Engineer: The target is cytochrome c from Cytophagales: MKKALLTLSLIAAVSFASTAQTSIPPKIQKLLQKNTCLACHNPDKKLVGPAYKDVMKEKKYKASEIVALIYKPNPKNWPGYPPMMAMPQVPKAEAEEIAKWITTLK
The starting binder is: GDNIEIILIKKILEAIEEVVEEAEKKAKKKASKGGSPKTKIIKYIIPEIKKIAKKLKKKPPEEGGEETAEEAAQLAEAAANLLYFILED

Co-folded model of the target and the binder:
């Protein structure tokens, strides 16, 4: 309890000071959180995985290609990053909404 | 200036490790009870967050202070999301 409270305070202070961010629509934000995407990805900044805008800049994927990669990732596409695990549990409709949003970045 | 940023980055990285350790404990308990696809993803992410945190701790403080603080903040957000995701189950 005490550790969680301290962690939340530090995260909040740093997050407010450091971020200029792509606006994520509230519906997409919920889908990204539900499907664990934000643990590895950020739209603007690399983290465990590449930033979504770098994905679009470097690969120029169509939405259908992003959906396919959610289910069958190709780690050779991003050799400087850890491989992404396949995510078969993501509902296709949600994967499509996330992918369509990703293609709007940039 | 610079010394304050270094101290803040260090404390943020320590908090990240504490959050990740708690998430790791809970993920191991769930994996022992029959791992779901969700649990496998969480267990994969934890070591990668730890690697990034260690990398940030080793960075020279003087040249990368602002960039390091941003990376630490994004990593803290990732760790908090991970713990939230585990607790939601």
């Amino acid at each position: 309890m005490k550790k969680a409270l301290l962690t939340l305070s530090l995260i909040a202070a740093v997050s407010f000071a450091s971020t200029a961010q792509t606006s994520i629509p509230p519906k997409i934000q919920k889908l990204l959180q539900k499907n664990t995407c934000l643990a590895c990805h950020n739209p603007d900044k690399k983290l465990v995985g590449p930033a979504y805008k770098d994905v679009m800049k470097e690969k120029k994927y169509k939405a259908s290609e992003i959906v396919a990669l959610i289910y069958k990732p190709n780690p050779k596409n991003w050799p400087g990053y850890p491989p992404m695990m396949a995510m078969p549990q993501v509902p296709k409709a949600e994967a499509e909404e996330i992918a369509k949003w990703i293609t709007t970045l940039k | 200036g610079d010394n304050i940023e270094i101290i803040l980055i260090k404390k943020i990285l320590e908090a990240i490790e504490e959050v990740v350790e708690e998430a790791e404990k809970k993920a191991k308990k769930k994996a022992s009870k029959g791992g779901s696809p969700k649990t496998k993803i969480i267990k994969y992410i934890i070591p990668e967050i730890k690697k990034i945190a260690k990398k940030l701790k080793k960075k020279p403080p003087e040249e990368g202070g602002e960039e390091t603080a941003e990376e630490a903040a994004q990593l803290a957000e990732a760790a908090a999301n991970l713990l939230y995701f585990i607790l939601e189950d």

Analyst: All structures and binding outcomes here are computational predictions, and none has been measured.

Engineer: What do K40→S, I52→V, A69→D and A78→G do to the starting binder?

Analyst: They are expected to hurt, so the start remains the running best. Neither design can be placed reliably on the target, so contacts cannot explain why.

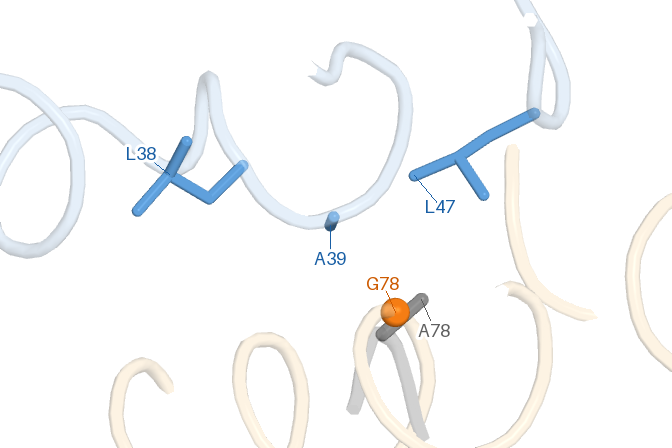
Binder A78→G is shown with target L38, A39 and L47, with the old side chain gray, the new orange and target residues blue. The close-ups each come from a single predicted structure, whose polar contacts are dashed; a bond that most other predictions lack is treated as absent in the text.

Engineer: What about E18→P, K38→R, Y44→Q and L75→M?

Analyst: This mutant is predicted to bind worse, again without a dependable placement. Proline may disrupt the binder's first helix, though any of the four substitutions could be responsible.

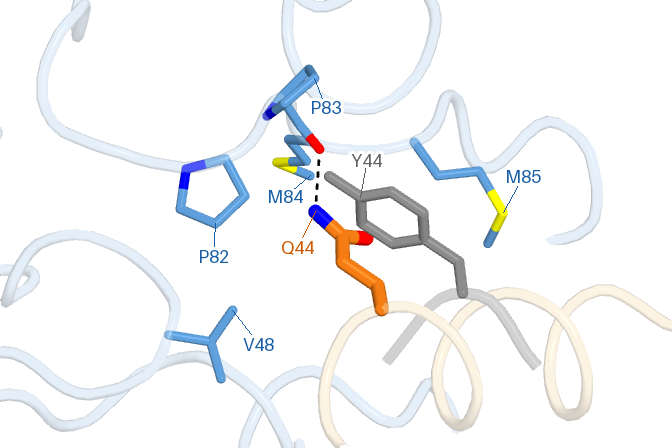
Binder Y44→Q is shown with target V48, P82, P83 and M85.

Engineer: And E48→Q with A78→G?

Analyst: Predicted binding is about the same, so neither is kept. A defined pose does emerge: Q48, on the binder's second helix, rests against target V48 and P82, while G78, on the third, grazes target L38, A39 and L47.

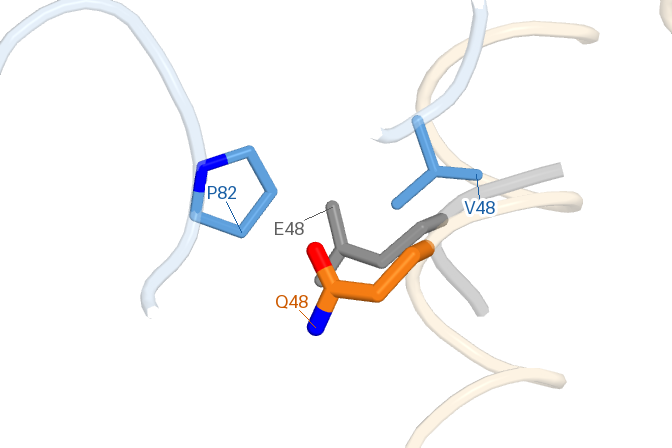
Binder E48→Q is shown with target V48 and P82.

Engineer: How do K11→N and A80→G fare?

Analyst: They are expected to make little difference, and the start stays. These first- and third-helix substitutions yield no trustworthy pose to interpret.

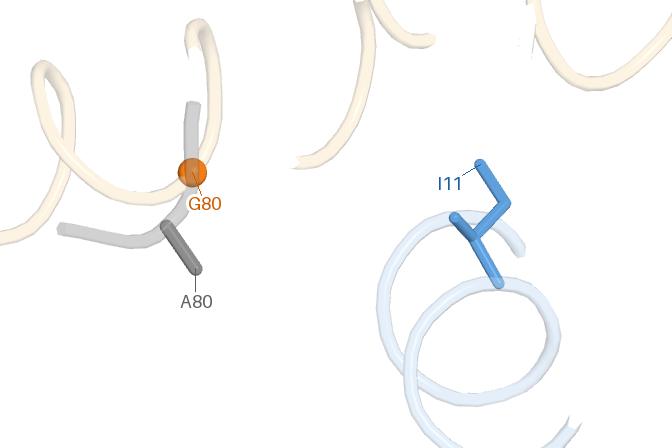
Binder A80→G is shown with target I11.

Engineer: What if E48→Q comes with F85→A?

Analyst: That mutant is predicted to bind better and becomes the running best. It settles into a pose with Q48 against target V48 and P82, and third-helix A85 against target T36. Removing a charge beside nonpolar residues may help, as may removing a bulky ring, but neither substitution appears alone.

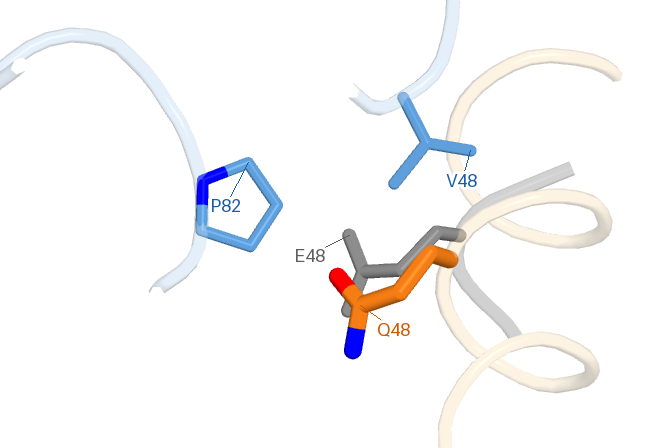
Binder E48→Q appears beside target V48 and P82.

Engineer: On that background, what about I12→G, E22→K, P37→D and E77→D?

Analyst: Predicted binding hardly moves, so none carries forward. Binder positions 22 and 37 still meet target M1 and Q89, respectively. G12 only skims target I11, D77 loses a faint touch on target N42, and binder A80 leaves target L8, suggesting these contacts matter little.

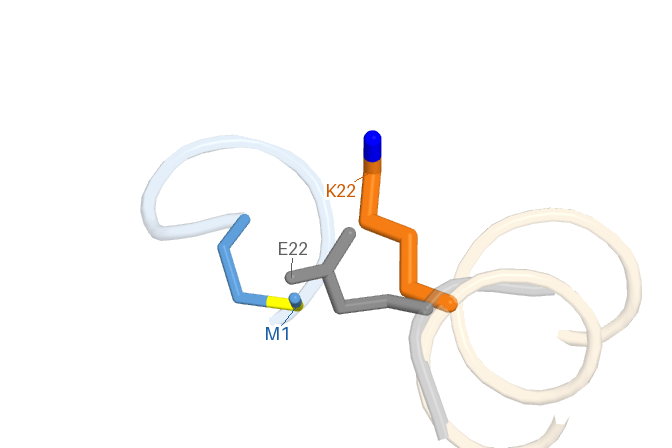
Binder E22→K is shown with target M1.

Engineer: What happens with Y44→T and I52→V?

Analyst: Predicted binding is weaker, and both are dropped. In the second helix, Y44 lies against target P83 and M85 and hydrogen-bonds to the P83 backbone, while I52 meets target V48. With both shortened, the pose becomes uncertain, plausibly because they no longer reach these loops.

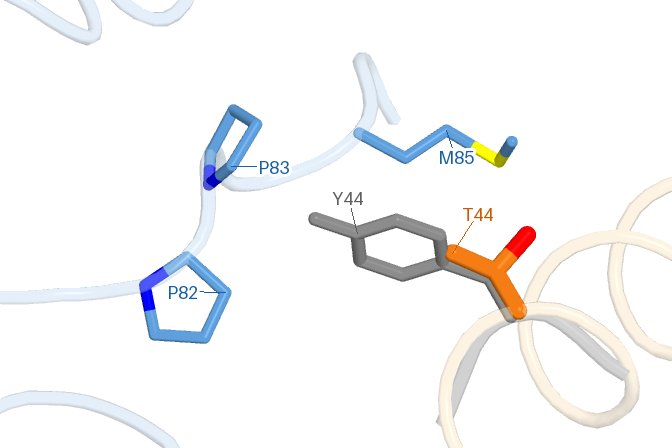
Binder Y44→T is shown with target P82, P83 and M85.

Engineer: And E70→D with Q74→V, in the third helix?

Analyst: They are expected to help, and both join the running best. Position 70 trades a salt bridge with target K45 for light contact. Position 74 gives up a hydrogen bond to target N42 but nestles against N42, K45 and L47, while binder N81 gains a hydrogen bond to target Q33. The added nonpolar contact may outweigh the lost polar ones.

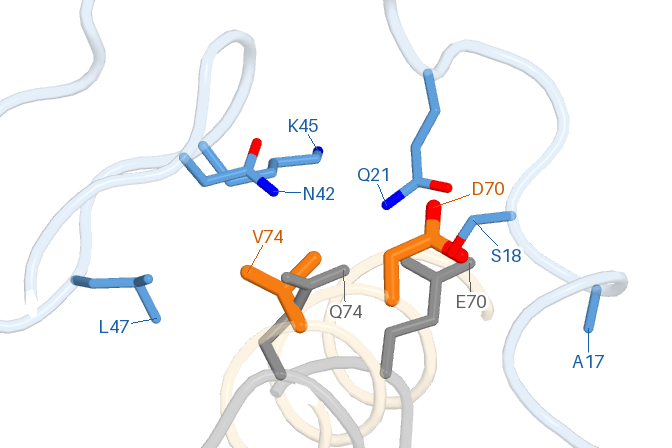
Binder Q74→V and E70→D are shown with target A17, S18, N42, K45 and L47.

Engineer: What do E22→I and D70→H do?

Analyst: They leave predicted binding about level and are not retained. Binder I22 brushes target A4, and H70 leans more fully on target K45, apparently without net benefit.

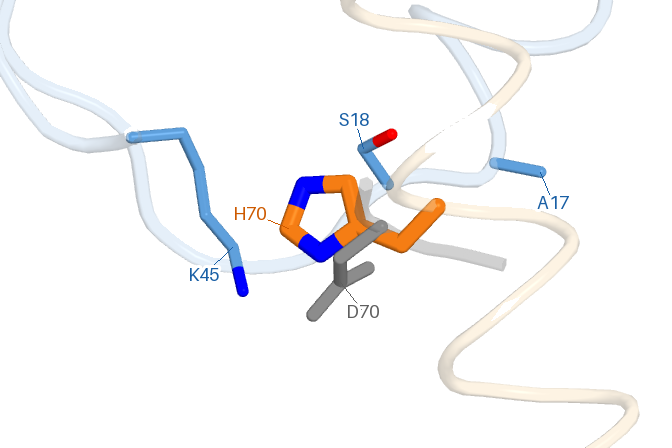
Binder D70→H is shown with target A17, S18 and K45.

Engineer: How about I41→S and L83→D?

Analyst: This is expected to be a weaker binder, so the running best stands. Second-helix I41 sits against target M85 and M87, which the small serine scarcely reaches. Binder L82 also loses target A39, and N81 rearranges its hydrogen bonds. Position 83 has no consistent target contact, though aspartate there could destabilize the binder's third helix.

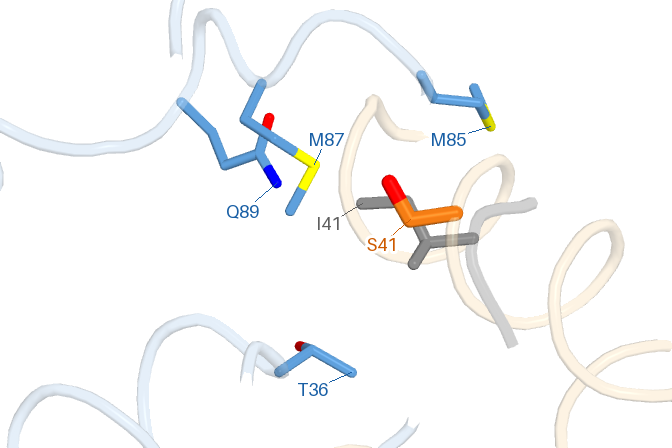
Binder I41→S is shown with target M85, M87 and Q89.

Engineer: What comes of I12→S, E18→M, E22→N and A76→E?

Analyst: The mutant is predicted to bind more weakly and is set aside. Third-helix A76 fits against target I11, whereas E76 only grazes target L10. The binder shifts, and its L82 loses target A39. A charge probably suits this greasy patch poorly, but the first-helix substitutions may contribute.

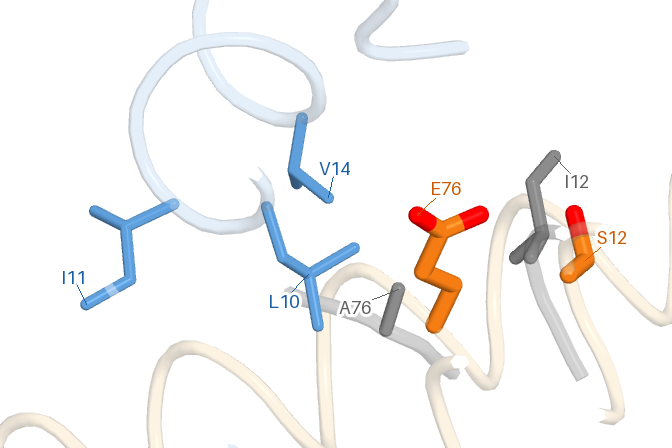
Binder A76→E and I12→S are shown with target L10, I11 and V14.

Engineer: And K26→I with L82→F?

Analyst: They are expected to hurt, and neither is kept. Third-helix F82 reaches target T36 as well as A39, while first-helix position 26 makes no lasting contact either way. The contacts don't explain the loss, though the ring might crowd the interface.

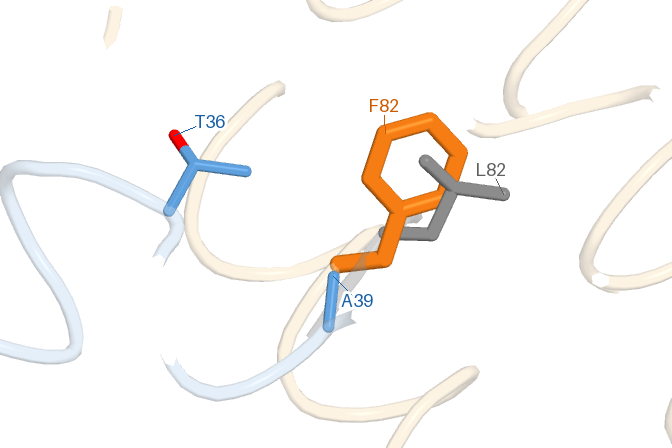
Binder L82→F is shown with target T36 and A39.

Engineer: What about I52→L and Y84→L?

Analyst: Predicted binding is stronger, making this the running best. Binder L52 keeps target V48 and adds L47. The smaller L84 eases away from target Q33, while binder N81 settles against Q33 and now hydrogen-bonds to it through its own backbone. A better fit at either site could account for the gain.

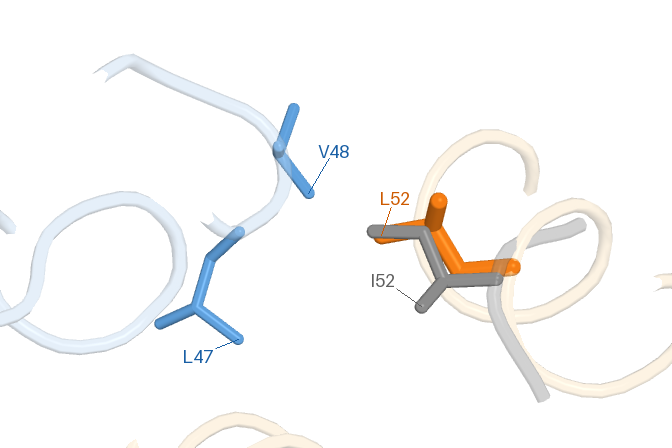
Binder I52→L is shown with target L47 and V48.

Engineer: How do V19→I and I49→H fare?

Analyst: The mutant is predicted to bind more tightly, and both carry forward. First-helix position 19 contacts target T7 before and after. In the second helix, I49 only skims target A39 and V48, whereas H49 hydrogen-bonds to the A39 backbone. That bond is a plausible cause, though its effect is not isolated.

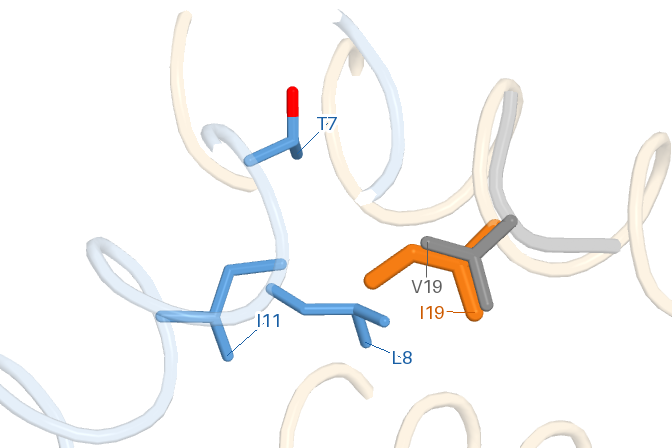
Binder V19→I is shown with target T7, L8 and I11.

Engineer: What happens with A15→L and E18→G?

Analyst: Predicted binding is essentially unchanged, as is the running best. The first helix loses A15's contact with target T7 and E18's salt bridge to target K3, so those interactions seem dispensable.

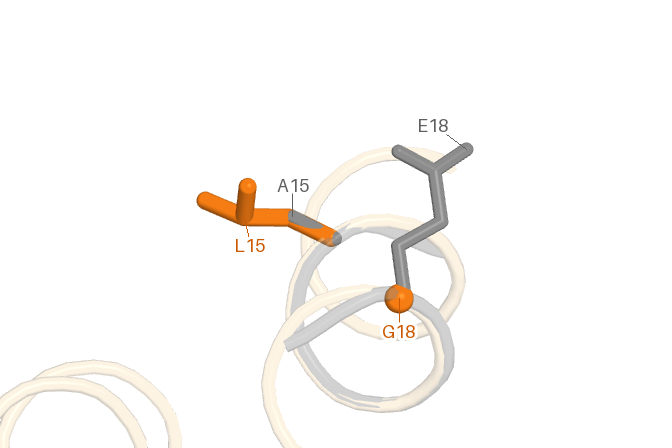
Binder A15→L and E18→G are shown with the old binder overlaid on the new pose and no target residue near enough to draw.

Engineer: And I6→K, K26→I, I41→Q and L56→I?

Analyst: Together they are expected to help, and all enter the running best. Q41 keeps isoleucine's contacts with target M85 and M87, and adds hydrogen bonds to target Q89 and the A86 backbone. Binder positions 6 and 56 stay off the interface, 26 still brushes target M1, and E22 gains contact with target A4. Glutamine's reach and polar tip offer the likeliest explanation, but the others may contribute.

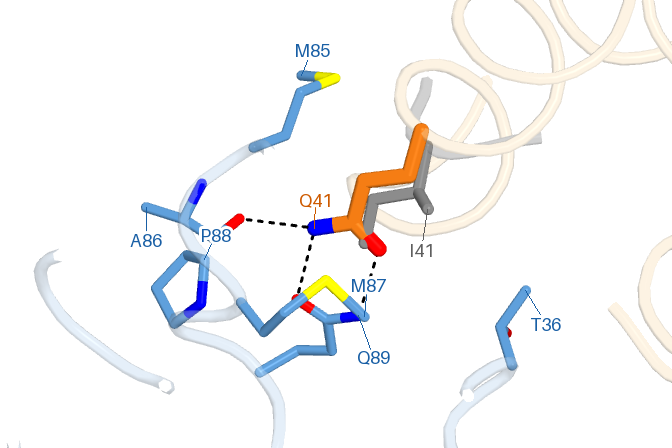
Binder I41→Q is shown with target M85, A86, M87 and Q89.

Engineer: What do N3→E and A73→Q do?

Analyst: The mutant is predicted to bind about equally well and is not adopted. Neither position, in the first and third helices respectively, engages the target consistently before or after, although binder L75 gains contact with target L47.

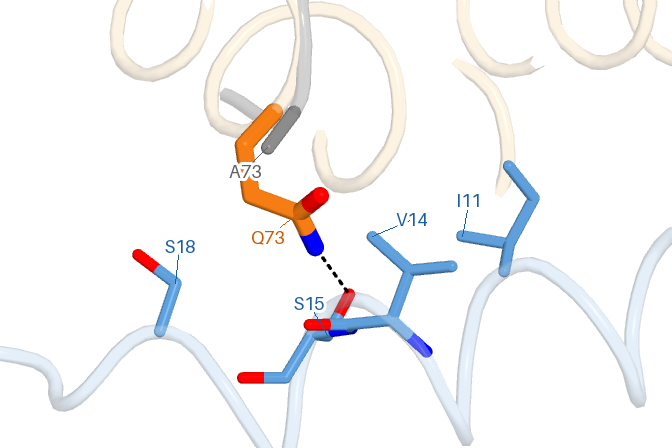
Binder A73→Q is shown with target I11, V14, S15 and S18.

Engineer: Which design is best overall?

Analyst: It carries I6→K, V19→I, K26→I, I41→Q, E48→Q, I49→H, I52→L, L56→I, E70→D, Q74→V, Y84→L and F85→A. It is predicted to bind far better than the start, with a confidently modelled interface.
Its sequence is: GDNIEKILIKKILEAIEEIVEEAEKIAKKKASKGGSPKTKQIKYIIPQHKKLAKKIKKKPPEEGGEETADEAAVLAEAAANLLLAILED

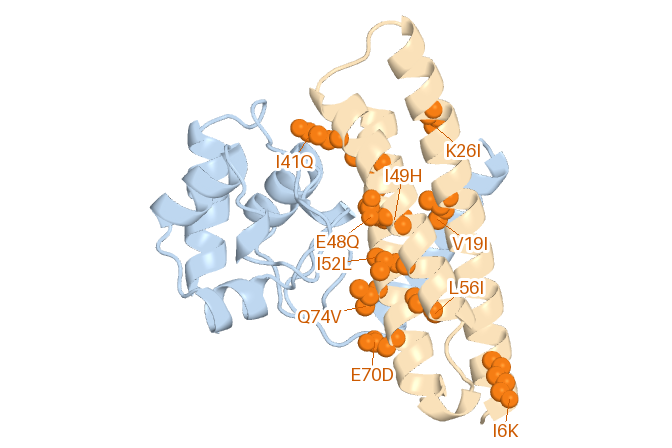
The final complex shows the target in pale blue, the binder in pale orange and side chains differing from the start as orange spheres.

Engineer: What does this target want from a binder?

Analyst: The predictions favor an interface carried mainly by the binder's second and third helices. Against the target loop from P82 to Q89, they favor long, uncharged side chains with polar ends: Q41 and Y44, which both hydrogen-bond to its backbone, and Q48. Binder H49 bonds similarly to target A39.

Nonpolar L52 and V74 cover the target patch around L47 and V48, with binder D70 forming a salt bridge to target K45 in the final model. Binder I45, A78 and L82 surround target A39, small A85 meets target T36, and N81 holds target Q33. Binder I19 and A76 add nonpolar contact with target I11, while first-helix positions 15, 18 and 22 appear more tolerant.

The predictions argue against shortening binder positions 41, 44 and 52, placing acids at 76 or 83, putting bulky rings at 82 or 85, and introducing proline mid-helix. Each warning is an inference, because those substitutions all come in combination with others.